Editing a minibinder against bacterial HU

The target was a bacterial HU family DNA-binding protein.

Target sequence: MGFCGLEKRSQAKELCEDLNALISECLKKGYRIPLMGLGKMYVRKSKARMGRNPATGEPIHIPAKKRIKFTASKALKEAVL

Starting binder: SEMRRRRDLRAARRLKRKARRIRRRARRLLREYAHSGDVPGYMTPAMVRDQAQLVINVNNDIIAMLQ

Co-folded model of the target and the binder:
């Protein structure tokens, strides 16, 4: 029996890496990624806006920002919370 | 327009093909590792099969999303 176990474990690692890359591509395209019934992962974008410095009251520029978000499913919330 | 729509459709098809390829590789790994024995100090065959099945499940969801 050769080292088929080592090769198969390496293949499993490669599959996970390729899946990570695919998820990243989908997120870049604006898709909401379902995660096996646990919830959805997506990118939230906030628009640039004017805010205020709370110490001075002076206006400040708040740039547009992208964040990666996860929203748990109802089923997961009910099971855990 | 029509150019943006065609571009979006091509992008979705490309992503779906990638997901199907990953799923096919994971299914092959499952079949090939079905009867392997344990190797001390490494992932067990059951752990490798569970990981491959998780990859299949996530890619199934992505394929459905891209339809």
């Amino acid at each position: 029996m050769g080292f088929c176990g080592l090769e198969k474990r390496s293949q499993a690692k490669e599959l996970c890496e390729d899946l990570n890359a695919l998820i990243s591509e989908c997120l870049k395209k604006g898709y909401r990624i379902p995660l096996m019934g646990l919830g959805k992962m997506y990118v939230r974008k906030s628009k640039a806006r004017m805010g205020r410095n709370p110490a001075t009251g002076e206006p400040i520029h708040i740039p547009a920002k992208k964040r990666i978000k996860f929203t748990a499913s109802k089923a997961l919330k009910e099971a855990v919370l | 327009s029509e150019m943006r729509r065609r571009r979006d459709l091509r992008a979705a098809r490309r992503l779906k093909r990638k997901a199907r390829r990953i799923r096919r590789r994971a299914r092959r790994l499952l079949r090939e590792y079905a009867h392997s024995g344990d190797v001390p100090g490494y992932m067990t065959p059951a752990m490798v099969r569970d990981q491959a099945q998780l990859v299949i499940n996530v890619n199934n969801d992505i394929i459905a999303m891209l339809q």

Every structure and outcome described here was predicted by computation, and none was measured.

With lysine in place of Arg25 and leucine in place of Gly41, the binder was predicted to bind more weakly than the starting design, which remained the incumbent. Arg25, in the binder's first helix, had lain against target Leu15 and formed a salt bridge with target Asp18, while Gly41, in the second helix, had made no lasting contact. The mutant could not be placed reliably, so neither edit could be singled out.

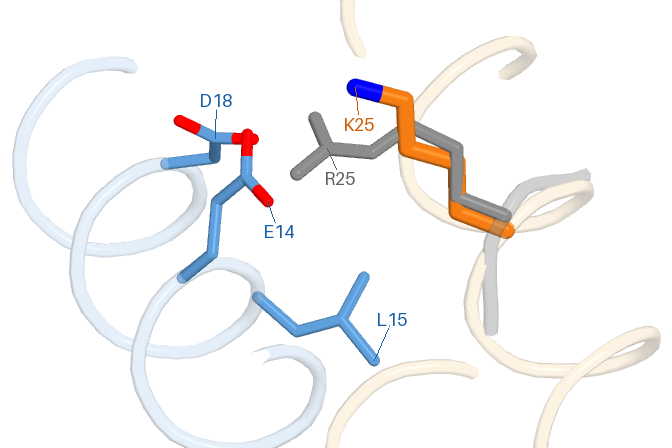
Lysine (orange) in place of binder Arg25 (gray), with target Glu14, Leu15 and Asp18 (blue). Throughout, dashed lines are the polar contacts of just the one model drawn; the discussion ignores those that don't recur across predictions.

The mutant with glutamate in place of Ala11, valine in place of Thr44 and alanine in place of Leu54 was expected to bind more strongly than the incumbent. In the first helix, Glu11 reached target Lys29, which alanine had only grazed, bringing opposite charges near each other. In the second, Val44 gained contact with target Lys8, while Ala54 gave up leucine's contact with target Met36. The credit could not be divided, and all three edits entered the new incumbent.

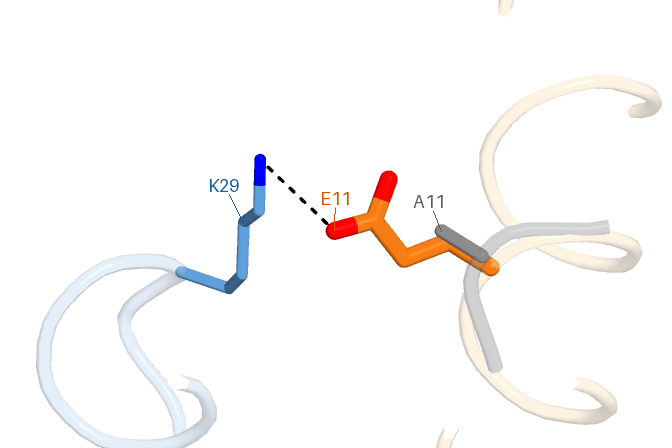
Glutamate in place of binder Ala11, with target Lys29.

Glutamine in place of Leu29, with valine in place of Leu66, was judged strongly unfavorable for predicted binding. Leu29, in the first helix, had rested on target Gln11, Ala12 and Leu15. Glutamine hydrogen-bonded to that Gln11 but lost Ala12, while Val66, near the binder's end, still met target Tyr31. A polar amide may have suited this partly greasy patch poorly. Both edits were dropped.

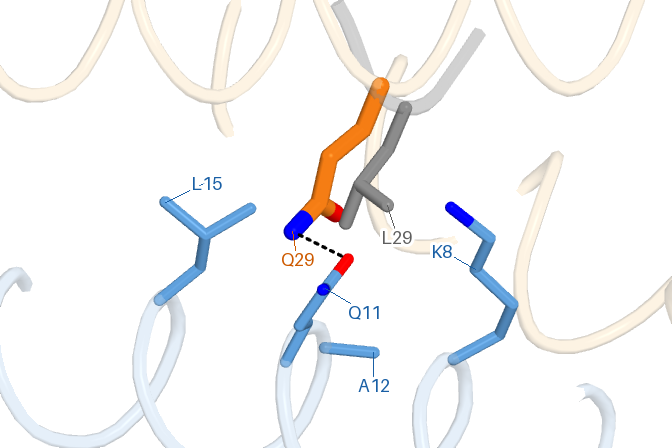
Glutamine in place of binder Leu29, with target Lys8, Gln11, Ala12 and Leu15.

Predicted binding strength with isoleucine in place of Val55 was lower than for the incumbent. From the second helix, valine had only skimmed target Leu15, Cys16 and Leu19. Isoleucine pressed against the first two, but binder Gln51 lost contact with target Ala12. The extra carbon perhaps crowded the fit, and valine stayed.

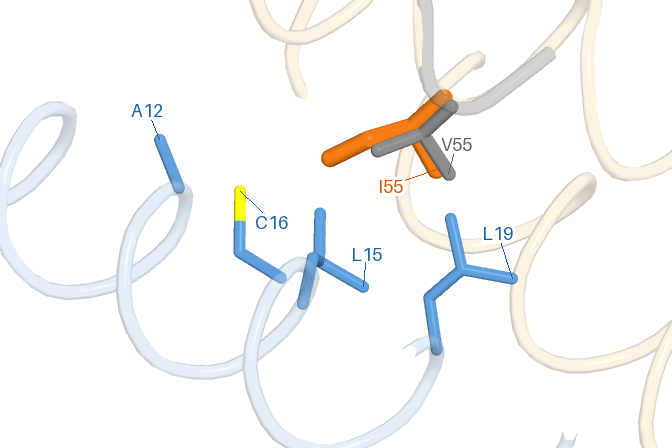
Isoleucine in place of binder Val55, with target Ala12, Leu15, Cys16 and Leu19.

Given isoleucine in place of Arg25 and phenylalanine in place of Leu29, the binder's hold was predicted to loosen greatly. No dependable arrangement of the complex emerged. Isoleucine could not supply arginine's salt bridge to target Asp18, and phenylalanine was bulky for leucine's seat on target Gln11, Ala12 and Leu15. Either might have been responsible, and neither was kept.

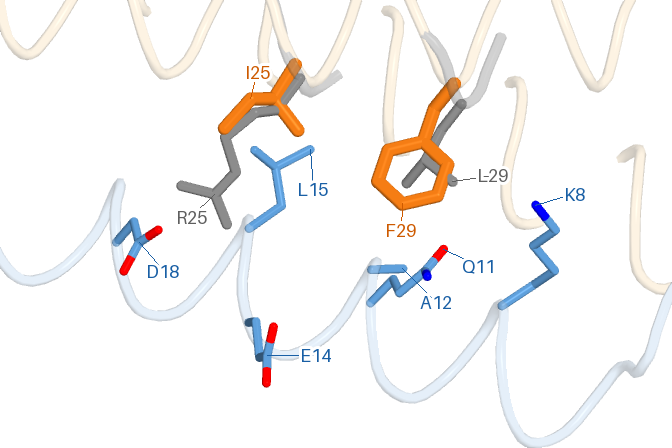
Isoleucine in place of binder Arg25 and phenylalanine in place of Leu29, with target Lys8, Gln11, Ala12, Glu14, Leu15 and Asp18.

With asparagine in place of Ile22 and tryptophan in place of Ala26, modelled binding was weaker than the incumbent's. Both sat in the first helix. Ile22 had leaned on target Asp18 and Leu22, whereas asparagine hydrogen-bonded to Asp18 and the backbone of target Leu15. Tryptophan spread over target Ala12, Leu15 and Cys16, where alanine had hardly reached. The binder moved, however, and its Arg25 and Glu32 lost their salt bridges, which may have outweighed the gains. The incumbent stood.

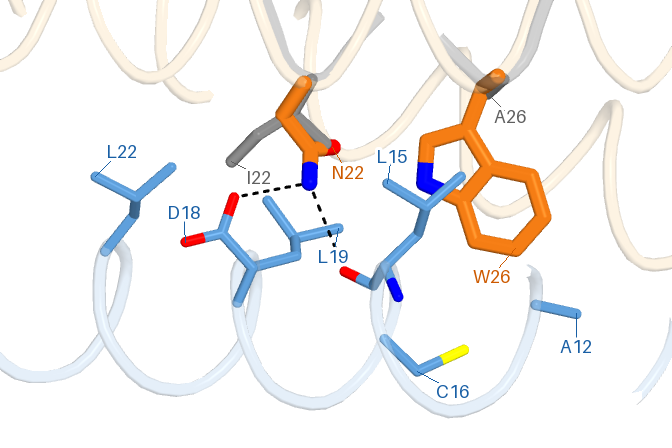
Asparagine in place of binder Ile22 and tryptophan in place of Ala26, with target Ala12, Leu15, Cys16, Asp18, Leu19 and Leu22.

The mutant with isoleucine in place of Glu11 and leucine in place of Glu32 was expected to bind on par with the incumbent. Ile11 still met target Lys29, while Leu32, late in the first helix, lost glutamate's salt bridge to target Lys8. Neither negative charge appeared essential in this design, but the edits were not adopted.

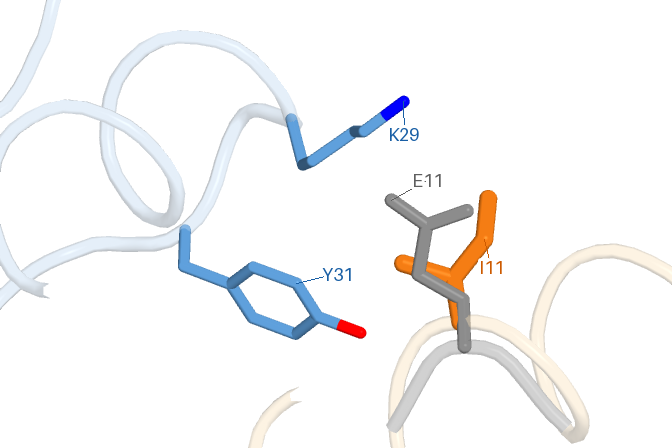
Isoleucine in place of binder Glu11, with target Lys29 and Tyr31.

Lysine in place of Ala12, methionine in place of Arg25 and isoleucine in place of Val48 together proved strongly unfavorable for predicted binding. Binder Ala12 had just brushed target Tyr31, and Val48, in the second helix, had nestled against target Lys8, Arg9 and Ala12. The mutant had no trustworthy placement and was discarded. The Arg25 salt bridge to target Asp18 was again a plausible casualty, though the other edits confounded that reading.

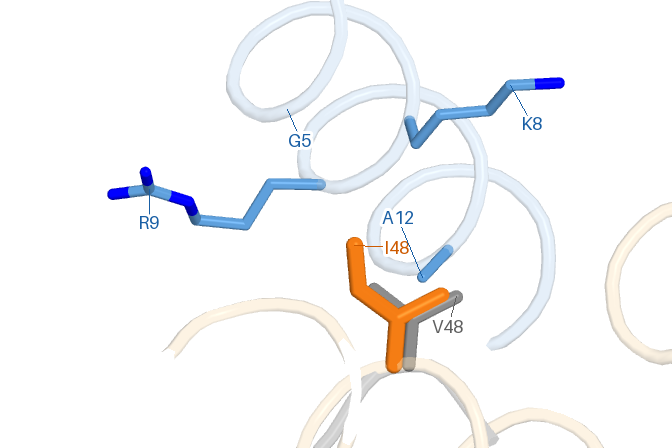
Isoleucine in place of binder Val48, with target Gly5, Lys8, Arg9 and Ala12.

Computed binding strength with leucine in place of Gly41, this time alone, was higher than for the incumbent. Glycine had lain faintly against target Met1 and Gly2, whereas leucine settled on target Arg9, whose long stem offers nonpolar surface. The binder repositioned, bringing its Met47 onto target Met36 and its Val48 onto target Leu15 and Leu19. This hydrophobic packing probably outweighed the losses, which included the salt bridge from binder Glu32. The mutant became the incumbent, hinting that the lysine at position 25 had been the earlier problem, although the background had also changed.

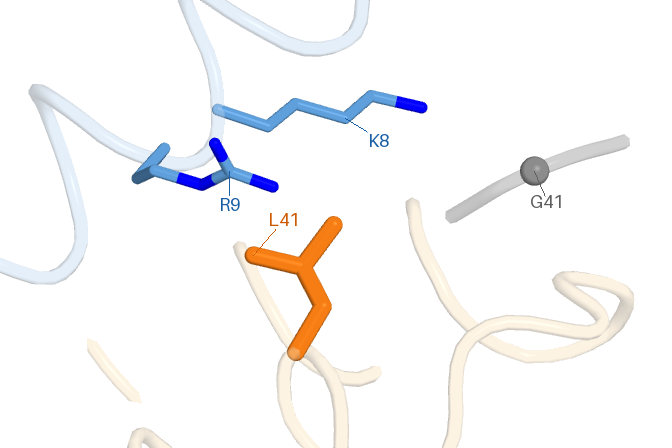
Leucine in place of binder Gly41, with target Lys8 and Arg9 and the old binder overlaid on the new pose.

Given leucine in place of Ala54, the binder's hold was predicted to loosen. Alanine had been at the edge of contact with target Pro34. The restored leucine reached target Met36, but the binder shifted, and its Met47 and Val48 lost their newly won hydrophobic contacts. A small side chain here seemed to leave room for the better arrangement, so alanine stayed.

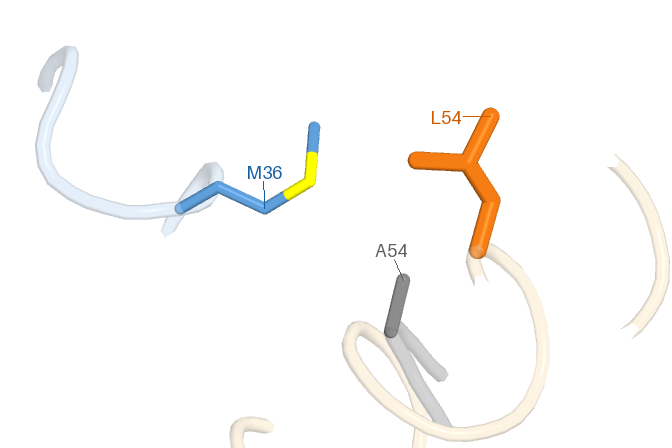
Leucine in place of binder Ala54, with target Met36 and the old binder overlaid on the new pose.

With glutamine in place of Leu15 and histidine in place of Leu41, predicted binding was weaker than the incumbent's. Binder Leu15, in the first helix, had contacted target Glu25 and Tyr31. Glutamine hydrogen-bonded to Glu25 and touched target Leu22 and Cys26, but left Tyr31, as did binder Asn59. His41 lost leucine's contact with target Arg9. The new hydrogen bond apparently did not repay the losses, and both leucines stayed.

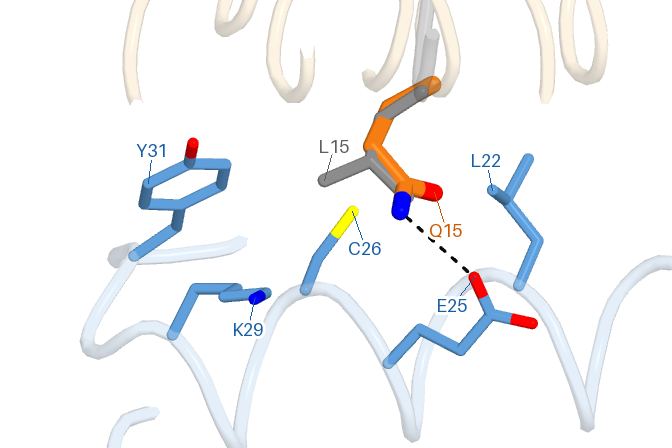
Glutamine in place of binder Leu15, with target Leu22, Glu25, Cys26, Lys29 and Tyr31.

The mutant with glutamine in place of Tyr33 was expected to bind about as well as the incumbent. Near the end of the first helix, tyrosine had lain along target Lys8 and hydrogen-bonded to its backbone. Glutamine scarcely reached it, but binder Leu29 and Ser36 picked up contacts with that lysine, perhaps compensating. The ring looked dispensable, though the edit was not kept.

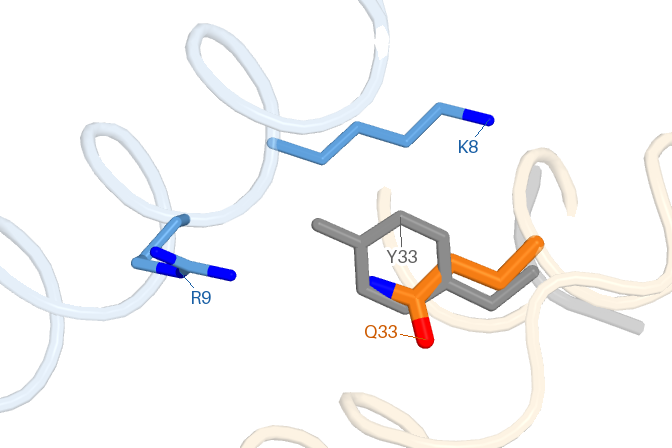
Glutamine in place of binder Tyr33, with target Lys8 and Arg9.

Glutamine in place of Glu32 was judged strongly unfavorable for predicted binding and was dropped. Both side chains only grazed target Lys8, so local contacts did not explain the result. The binder shifted, with its Met47 leaving target Met36 and its Val48 leaving target Leu15 and Leu19. Since leucine had been tolerated at position 32 in an earlier design, the cost probably reflected this rearrangement more than a strict need for charge.

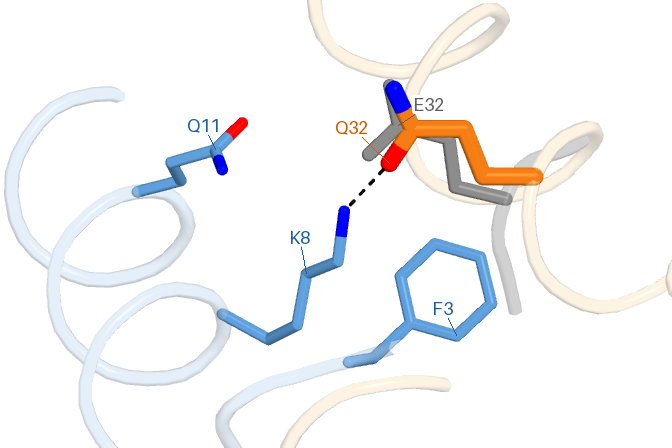
Glutamine in place of binder Glu32, with target Phe3, Lys8 and Gln11.

Modelled binding strength with lysine in place of Leu41 and glutamate in place of Gln51 was level with the incumbent's. Lys41 lost contact with target Arg9. In the second helix, Gln51 had sat against target Leu19, Ile23 and Leu35 and hydrogen-bonded to the backbone at target Pro34 and Met36. Glutamate kept the packing and the Met36 bond and lay against Met36 too, but lost the Pro34 bond, as expected without an amide donor. Leu41 thus seemed replaceable in this combination, but the incumbent stood.

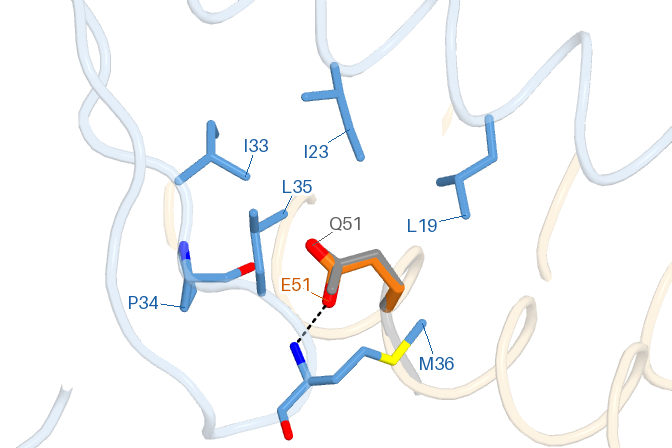
Glutamate in place of binder Gln51, with target Leu19, Ile23, Ile33, Pro34, Leu35 and Met36.

Given valine in place of Tyr33 and leucine in place of Asn59, the binder's hold was predicted to tighten. Val33 still touched target Lys8, and Leu59, in the second helix, still touched target Tyr31, although each gave up a hydrogen bond. Binder Ala26 gained contact with target Leu15, and binder Glu32 recovered its salt bridge to Lys8. Nonpolar groups may have suited the lysine stem and tyrosine ring, but neither edit was tested alone. Both entered the new incumbent.

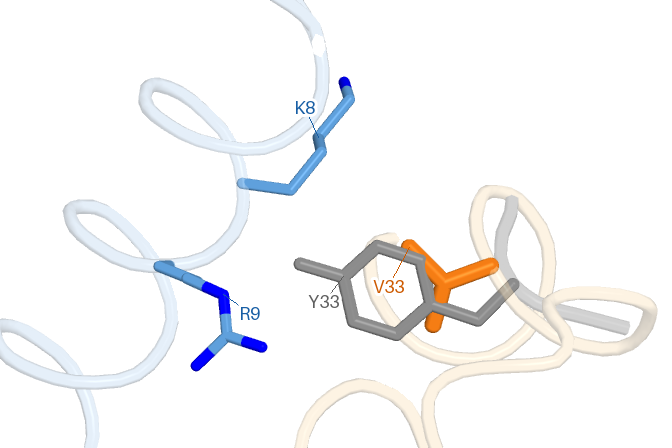
Valine in place of binder Tyr33, with target Lys8 and Arg9.

With glycine in place of Arg25 and valine in place of Gln51, computed binding was weaker than the incumbent's. Glycine lost the salt bridge to target Asp18 and most contact with target Leu15. Valine touched target Leu19 and Met36 but lost Ile23, Leu35 and both backbone hydrogen bonds. Either loss could have accounted for the decline, and both edits were dropped.

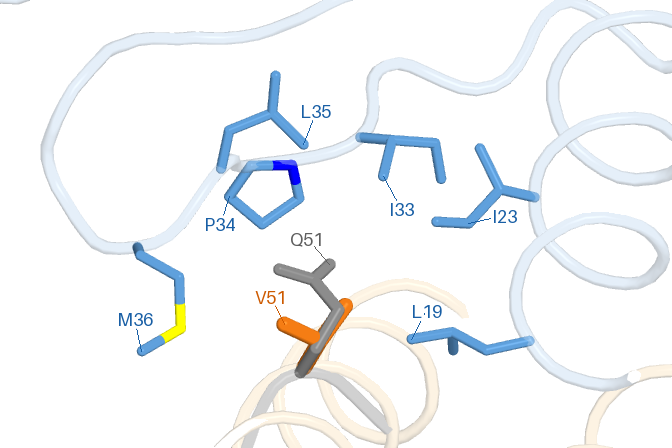
Valine in place of binder Gln51, with target Leu19, Ile23, Ile33, Pro34, Leu35 and Met36.

The mutant with methionine in place of Leu59 was expected to bind on par with the incumbent. Both side chains rested on target Tyr31, while binder Leu15 traded target Leu22 for Cys26 and Tyr31. The ring seemed to accept either nonpolar partner, and leucine was retained.

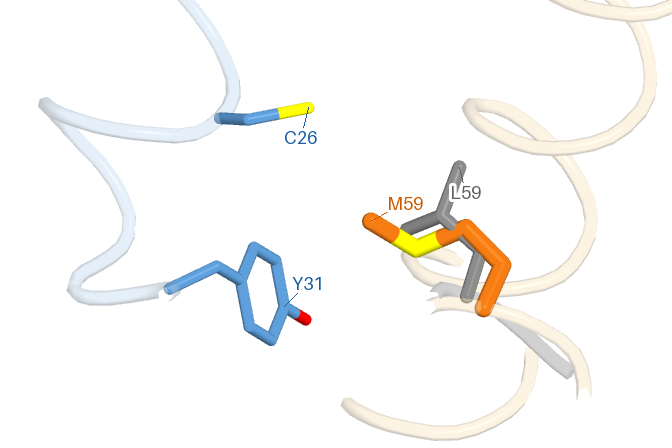
Methionine in place of binder Leu59, with target Cys26 and Tyr31.

Valine in place of Ala19, with glutamate in place of Ala26, was judged unfavorable for predicted binding. Val19, in the first helix, made fuller contact with target Leu22, but binder Ile22 and Val55 lost theirs. Glu26 met target Leu15 as alanine had, now setting a charge against a hydrophobic residue. Crowding or poor solvation may have been the cost, and neither edit was kept.

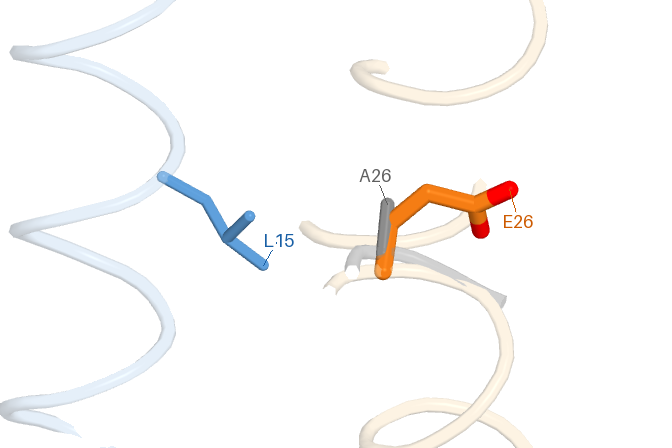
Glutamate in place of binder Ala26, with target Leu15.

The best design overall was the incumbent carrying Glu11, Val33, Leu41, Val44, Ala54 and Leu59. It had a confidently modelled interface and was predicted to bind far better than the start.

Final binder: SEMRRRRDLREARRLKRKARRIRRRARRLLREVAHSGDVPLYMVPAMVRDQAQAVINVLNDIIAMLQ

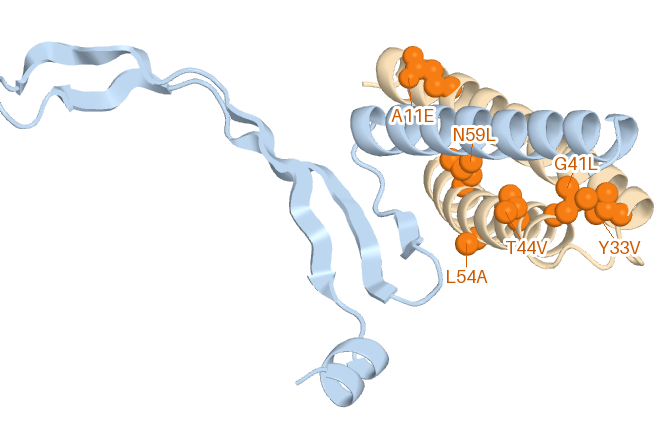
The final complex, with the target pale blue, the binder pale orange and side chains differing from the start as orange spheres.

The predictions favored a nonpolar core, with binder Leu15, Ile22, Ala26, Leu29, Val48 and Val55 covering target Leu15, Leu19 and Leu22, and binder Met47 meeting target Met36. Binder position 51 suited a long polar side chain able to reach the target backbone at Met36. At the edges, the best designs set leucine at binder position 41 against target Arg9, valine at 33 against target Lys8, and leucine or methionine at 59 against target Tyr31.

Around the core, the favored design paired binder Arg25 with target Asp18, binder Arg14 and Lys18 with target Glu25, and binder Asp8, Glu32 and Asp38 with target Lys29, Lys8 and Arg9, respectively. Every mutant lacking Arg25 fared worse, though each carried other edits. The predictions argued against extra bulk at binder positions 54 and 55, against glutamine at 32 and, less directly, against enlarging Ala26 or putting polar side chains in the core.